How can a small protein cover an oily surface while satisfying the charged groups around it? That is the problem posed by this target, a polymerase beta nucleotidyltransferase domain-containing protein from Actinomycetota, whose largely helical site mixes aromatic and aliphatic side chains with arginines and aspartates.

The target sequence: MTREELSTIADVPGMRLLVLHGSRARGDTGRHSDWDFAYLADPGTDIAVVLTELSVAVGTDAVDLVDLAGASALLRFRAARDGVVLFENRAGAFRDFQLDAVHFWCDAGPVIRAAQADVLAAL

The starting minibinder, 94 residues long: MKVIKLIKESKDPKEAEKRLKEILKSGIIQKILLEKGYSLTRIDKNGNRSPLKPGEDLEDVERVLIYDKDGNPVGFLLIDYDNYSITLAFAEDD

This is the structural model for those sequences.
């Protein structure tokens, strides 16, 4: 199984973004072997086929495929931080998701103005 | 969560690109993060991951993963070569 095989699986009409996230995306040793995938797609995209083909390609049922459009702010942030891009429908799709996820996370949680100023002054 | 844009947007794309390159070559961002006790993993434009060594600059780096002293992933640095920006973002749950 290669990233190219996974990218080909994701390249279906309506798919905008497929990323691997979680410990496998980070390359952390000692993590359990669940496959954490996440996507953005147009309505009507055949996500069930993508999930099935991902499971076949990685050789296990331990596959999670989550819709980033409905995901929690924390999950979106973590996918933006850790994500390995497997498929983009256009250059910059993941970057746009990353910037949106960071901004959405800030809006949902408290923002400390003084701390922001202190970090900027230190850098 | 703290999100900090480290480079002001510029109306002049050539000047913005020059500022980005100077900051990335300087090593100042990674020096500050390392001095604060973080561990860093670089991800280059080809998707390759490796520990960020002391003294390495950030040229051709797309992203830096930030780990705390206990090895927990706590944030990242995102380098946007199309808009000439650097974003530093941390997320810690209370």
């Amino acid at each position: 199984m290669t990233r190219e095989e996974l990218s080909t699986i994701a390249d279906v009409p309506g798919m905008r973004l497929l990323v691997l996230h979680g410990s496998r995306a980070r390359g952390d040793t000692g993590r359990h072997s669940d496959w954490d995938f996440a996507y953005l797609a147009d309505p009507g995209t055949d996500i069930a086929v993508v999930l099935t083909e991902l499971s076949v390609a990685v050789g296990t049922d331990a596959v999670d495929l989550v819709d980033l459009a409905g995901a929690s702010a924390l999950l979106r942030f973590r996918a933006a931080r850790d994500g390995v891009v497997l498929f983009e429908n256009r250059a910059g799709a993941f970057r746009d998701f990353q910037l949106d996820a960071v901004h959405f996370w800030c809006d949902a949680g408290p923002v400390i103005r003084a701390a922001q100023a202190d970090v900027l002054a230190a850098l | 969560m703290k999100v900090i844009k480290l480079i002001k947007e510029s109306k002049d794309p050539k000047e913005a690109e020059k500022r980005l390159k100077e900051i990335l070559k300087s090593g100042i961002i990674q020096k500050i993060l390392l001095e604060k006790g973080y561990s860093l993993t670089r991800i280059d434009k080809n998707g390759n991951r490796s520990p960020l060594k002391p003294g390495e600059d950030l040229e051709d780096v797309e992203r830096v993963l930030i780990y705390d002293k206990d090895g927990n992933p706590v944030g990242f640095l995102l380098i946007d070569y199309d808009n000439y920006s650097i974003t530093l973002a941390f997320a810690e749950d209370d």

Every structure and binding effect here is computed rather than measured. Each round modifies the parent sequence, meaning the best design so far, and its replacements are kept only if they improve on it.

Round 1 tests I4L+A91Q. Binder Ile4 rests against target Gln116 and Leu120, and binder Ala91, in a loop, against target Phe77 and Trp105. The modelled interaction is essentially unchanged. The new glutamine hydrogen-bonds to target Arg78 and Arg81, but binder positions 4 and 6 lose target Leu120 and Leu123, respectively. Gains and losses may cancel.

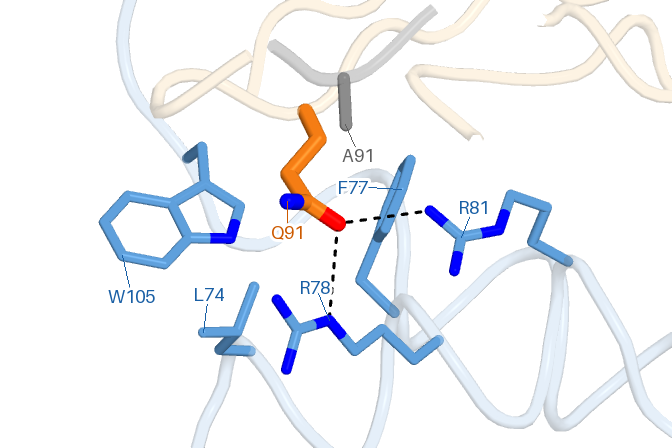
A91Q with target Phe77, Arg78 and Arg81, showing the old side chain in gray, the new in orange and target residues in blue. Each close-up shows one of several predicted models, with close polar atoms joined by dashes; only those that persist from model to model count as bonds in the text.

Round 2 brings R63Y+L88V. From the fourth strand, binder Arg63 hydrogen-bonds to the target backbone at Arg81 and Gly83 and touches target Phe94; binder Leu88 meets target Val119. The pair is expected to reduce affinity. No reliable complex emerges, and either replacement could be responsible.

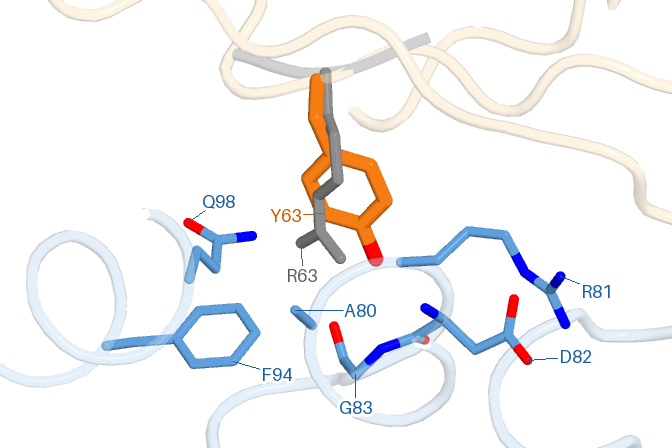
R63Y with target Arg81, Gly83 and Phe94.

Round 3 changes that backbone-binding arginine alone, with R63T. The modelled interaction gets weaker, and the binder's placement is uncertain. Threonine is probably too short to reach the carbonyl oxygens that accept arginine's hydrogen bonds.

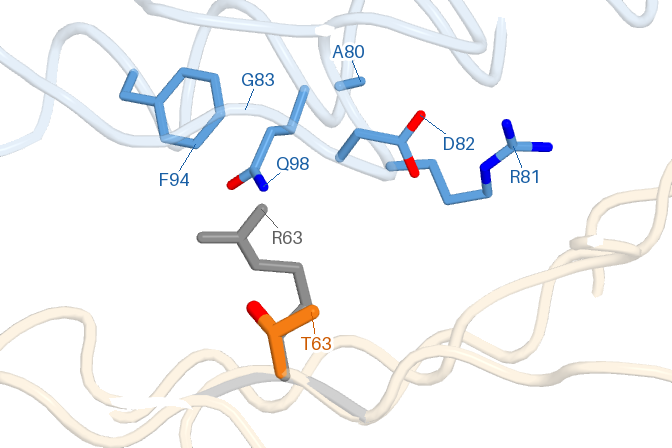
R63T with target Arg81, Gly83 and Phe94.

In round 4, F76E replaces a fifth-strand ring nestled among target Phe77, Ala80, Arg81 and Val102. Predicted affinity falls. There is no dependable structure to inspect, but burying a carboxylate in this mostly nonpolar patch is likely costly, even beside an arginine.

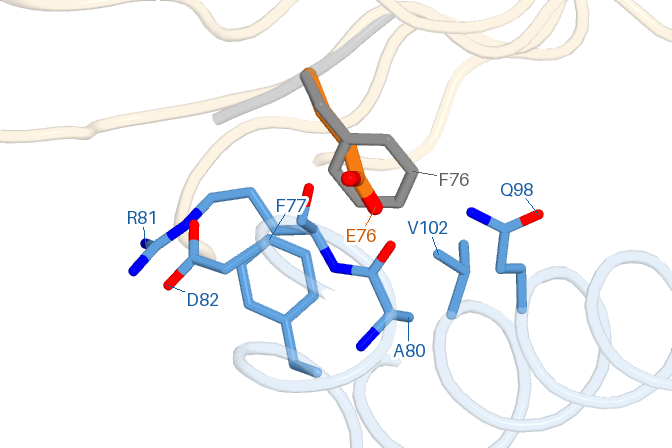
F76E with target Phe77, Ala80, Arg81 and Val102.

Round 5 tries L65I+A89K, where binder Leu65 contacts target Arg81 and binder Ala89 contacts target Val102. The modelled interaction weakens, leaving the geometry unresolved. Lysine may be too long and polar for this spot, though isoleucine's different branching could also matter.

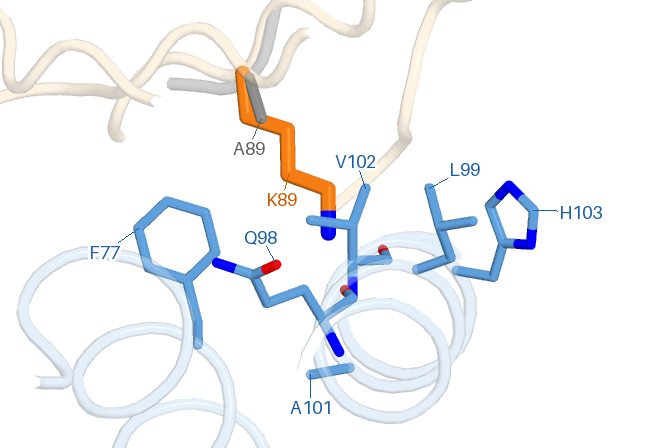
A89K with target Phe77 and Val102.

Round 6 combines R63H+G75L+A91G. Besides the arginine's backbone bonds and the alanine's aromatic contacts, this alters binder Gly75, which grazes target Phe77 and Arg81. Affinity is expected to drop. With no trustworthy arrangement predicted, the loss of arginine's reach is only one plausible cause.

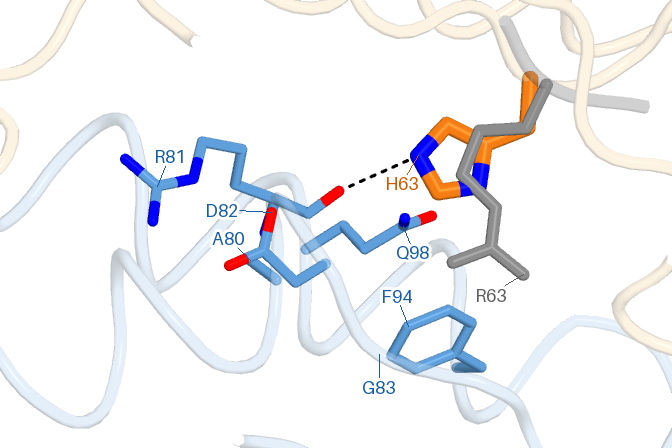
R63H with target Arg81, Gly83 and Phe94.

Round 7 makes K45R+I79V, at loop and strand positions without persistent target contacts. The modelled interaction gets stronger, and both enter the parent sequence. Neither new residue engages the target steadily. Elsewhere, binder Met1 gains target Ala73 and binder Arg49 bonds to the backbone of target Gly83, while binder Ala91 loses target Trp105. The contacts do not clearly explain the gain.

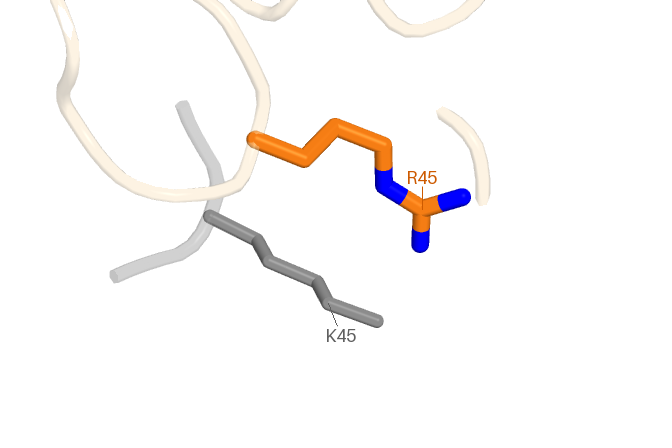
K45R, with no target residue near enough to draw.

Round 8 tests K2F+R63N. Binder Lys2 lies against target Ala108, and binder Arg63 still holds the target backbone. This is expected to reduce affinity sharply, and no convincing complex forms. Asparagine can donate hydrogen bonds but presumably falls short of those carbonyls; the phenylalanine's share is unknown.

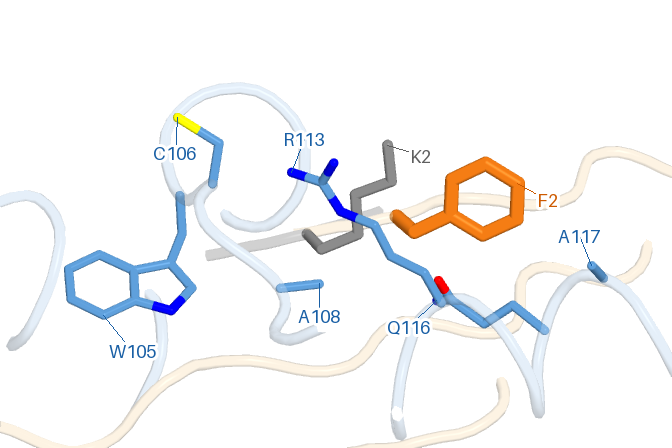
K2F with target Trp105, Cys106 and Ala108.

Round 9 introduces L6Y+P73Y. Binder Leu6 touches target Leu120, while the binder's loop residue Pro73 sits against target Arg26 and Arg81, its backbone hydrogen-bonding to the latter. The modelled interaction gets much weaker, with no well-defined docking. Either bulky ring might crowd its neighbours.

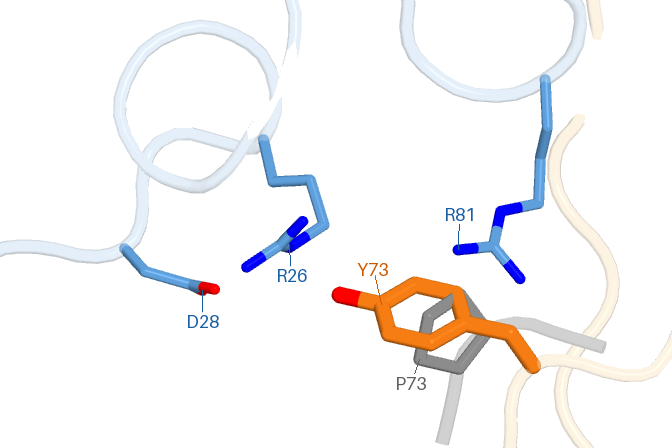
P73Y with target Arg26, Asp28 and Arg81.

Round 10 makes M1I+K5I. Binder Met1 touches target Ala73, and binder Lys5, on the first strand, has no steady partner. The pair is expected to enhance affinity and is kept. The binder shifts: its Ile1 adds target Phe77, and its Ile5 meets target Phe104, Trp105 and Cys106. Greater nonpolar burial is a likely reason, though neither replacement is tested alone.

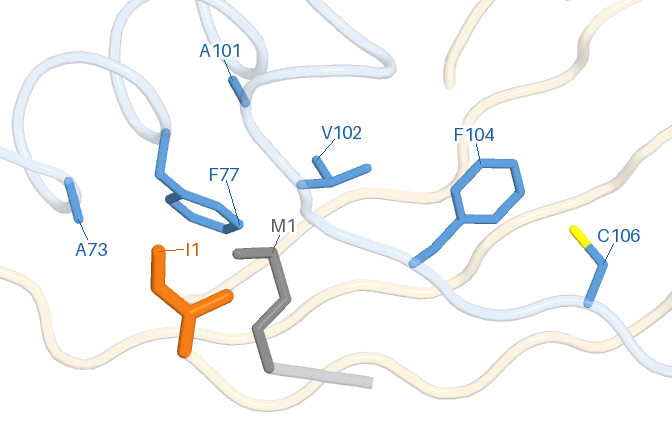
M1I with target Ala73 and Phe77.

In round 11, T87F enlarges a sixth-strand residue that only brushes target Val102. Predicted affinity stays about level. The ring reaches target Leu99, Val102 and His103, but the binder moves and its Leu6 loses a backbone hydrogen bond to target Gln116, perhaps offsetting the extra packing.

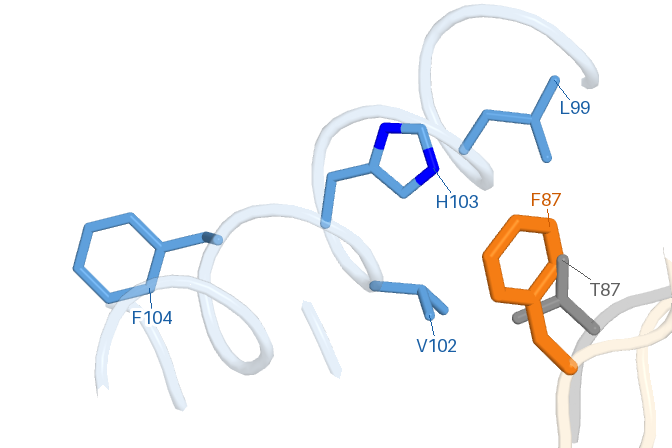
T87F with target Leu99, Val102 and His103.

Round 12 tries L6T+E9F. Binder Leu6 makes that bond to target Gln116 and touches target Leu120; binder Glu9 skims target Pro110. The modelled interaction gets weaker. In the shifted complex, the threonine has no stable partner and the phenylalanine hardly reaches target Leu123, suggesting that lost packing goes uncompensated.

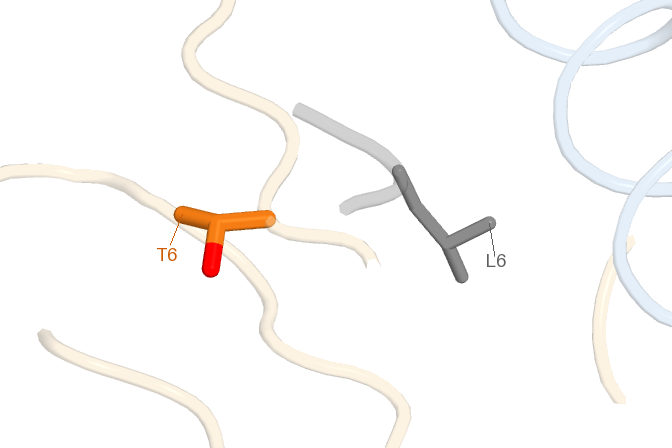
L6T, with no target residue near enough to draw.

Round 13, L6M+E62G, changes the same leucine along with binder Glu62, which forms a salt bridge with target Arg95 and a hydrogen bond with target Gln98. A large loss of affinity is predicted, and the binding geometry is unclear. Glycine can make neither side-chain interaction and may loosen the loop, although methionine could contribute.

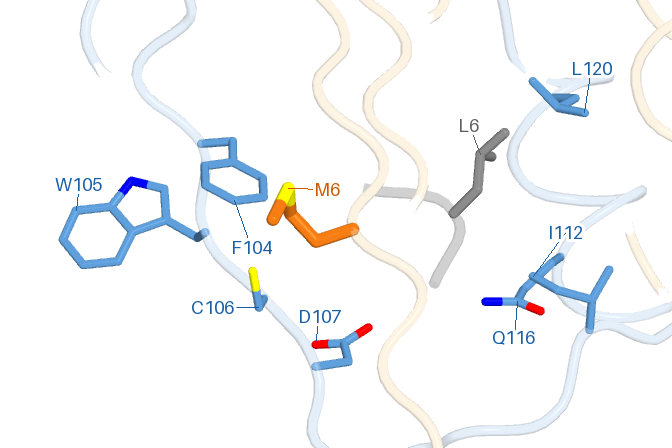
L6M with target Gln116 and Leu120.

Round 14 combines N46M+F76M+A91E. Binder Asn46 has no regular partner, binder Phe76 occupies the patch around target Phe77 and Val102, and binder Ala91 touches target Phe77. The modelled interaction gets much stronger, so all three join the parent sequence. Binder Glu91 forms salt bridges with target Arg78 and Arg81 while lying against target Leu74 and Phe77. Binder Met76 keeps most of the ring's contacts, and binder Met46 remains unengaged. The binder also repositions, adding contacts from its helices to target Asp118, Val119 and Leu123. Charge pairing is an attractive explanation, but this round cannot apportion credit.

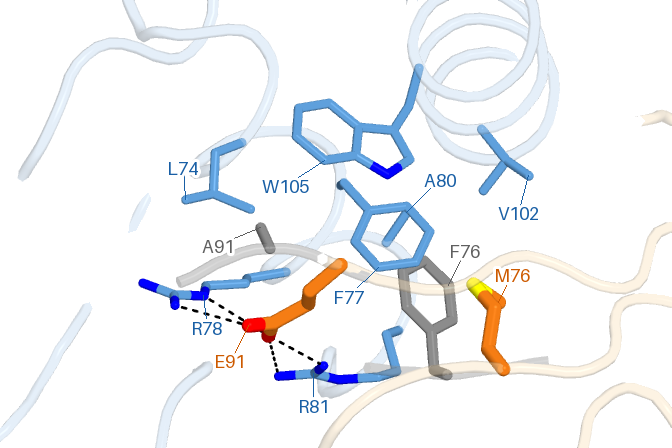
F76M+A91E with target Leu74, Phe77, Arg78, Arg81 and Val102.

Round 15 tests I43L+E62M+L65M. Binder Ile43 grazes target Arg81, binder Glu62 hydrogen-bonds to target Gln98, and binder Leu65 lies against target Arg26 and Arg81. The set is expected to reduce affinity. Binder Met62 loses the hydrogen bond, and binder Met65 extends to target Asp82, while binder Arg49 loses its bonds to the target backbone at Asp82 and Gly83. Trading polar bonds for packing beside a charge may be unfavorable.

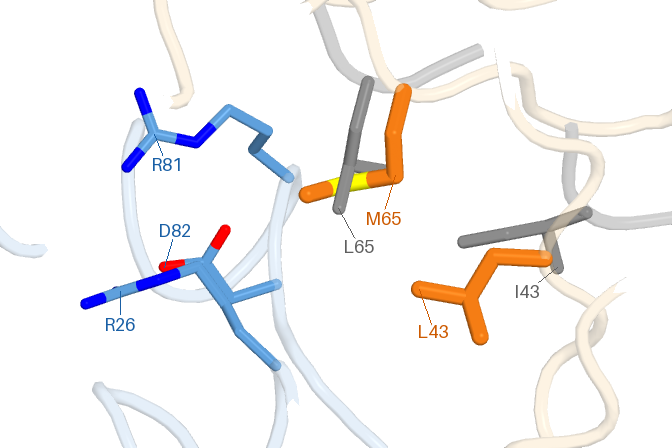
L65M+I43L with target Arg26, Arg81 and Asp82.

In round 16, I32A shortens a second-helix residue resting on target Asp118 and Val119. The modelled interaction holds roughly steady. Alanine scarcely contacts the target, but the binder resettles and its Lys2 gains target Trp105. This edge seems able to exchange one contact for another.

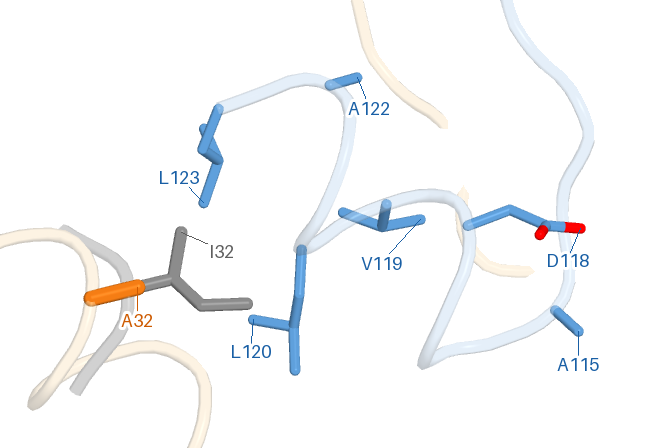
I32A with target Asp118, Val119, Leu120 and Leu123.

Round 17, E91G, removes the side chain paired with target Arg78 and Arg81. Predicted affinity declines. Glycine makes a backbone hydrogen bond to target Arg113, but the salt bridges and packing disappear. This single replacement supports a contribution from the glutamate itself, although added loop flexibility may also count.

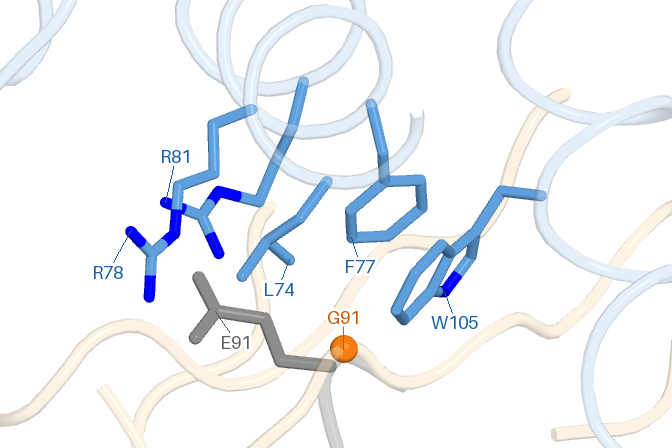
E91G with target Leu74, Phe77, Arg78 and Arg81.

Round 18 makes A89P in the same loop, where alanine touches target Phe77. It is expected to enhance affinity and is carried forward. Proline keeps that contact and adds target Val102 and Cys106, probably filling nonpolar space while stiffening the loop. Elsewhere, binder Arg45 gains a backbone-to-backbone bond with target Val85 and a salt bridge with target Glu88, while binder Arg49 gives up some hydrogen bonding.

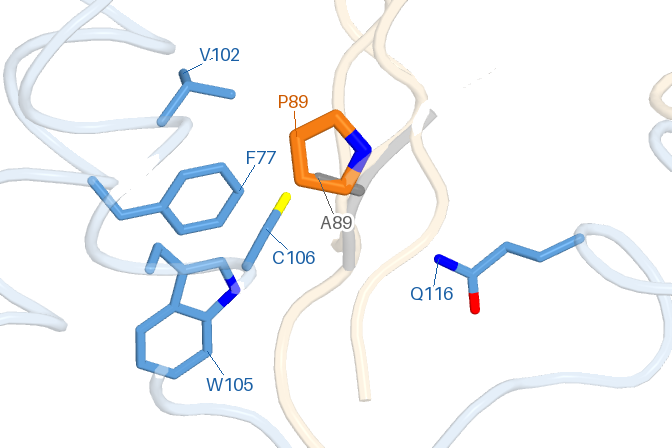
A89P with target Phe77, Val102 and Cys106.

Round 19 tries P73L, at the proline lying against target Arg26 and Arg81. The modelled interaction gets weaker. Leucine retains both neighbours and adds target Asp82, but loses the backbone hydrogen bond to target Arg81. Proline may hold the loop in the shape that bond requires.

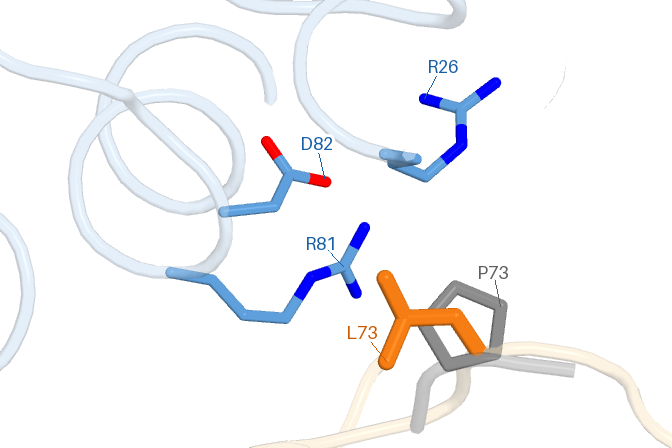
P73L with target Arg26, Arg81 and Asp82.

The best design comes from round 18 and carries M1I+K5I+K45R+N46M+F76M+I79V+A89P+A91E. Its interface is confidently modelled, and its predicted interaction is far stronger than that of the start.

Its sequence: IKVIILIKESKDPKEAEKRLKEILKSGIIQKILLEKGYSLTRIDRMGNRSPLKPGEDLEDVERVLIYDKDGNPVGMLLVDYDNYSITLPFEEDD

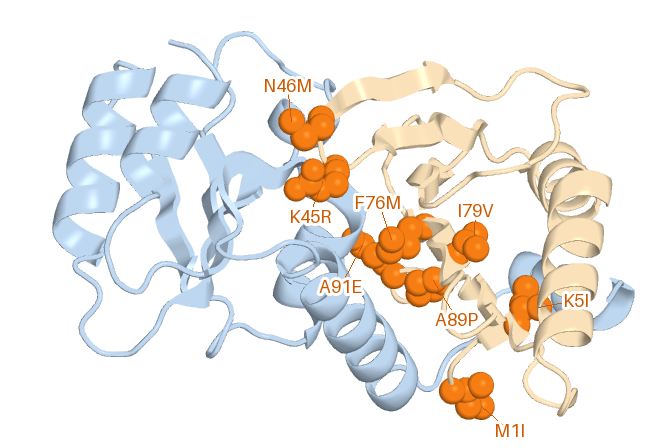
The final complex, with the target pale blue, the binder pale orange and side chains that differ from the start as orange spheres.

For this target, the predictions favor a nonpolar center bordered by well-placed polar groups. Around target Phe77 and Val102, they favor a hydrophobic side chain such as methionine or phenylalanine at binder position 76 and proline at 89. At the border, they favor binder Glu91 to pair with target Arg78 and Arg81, binder Arg63 to reach the target backbone, and binder Pro73 against target Arg26 and Arg81. With less certainty, because these positions change only in combinations, they also favor isoleucines at binder positions 1 and 5, leucine at 6 and glutamate at 62. They argue against putting charge in the central patch, shortening binder Arg63, stripping the side chain from binder Glu91 or enlarging binder Pro73, and they suggest that extra packing is of little use when it costs a hydrogen bond.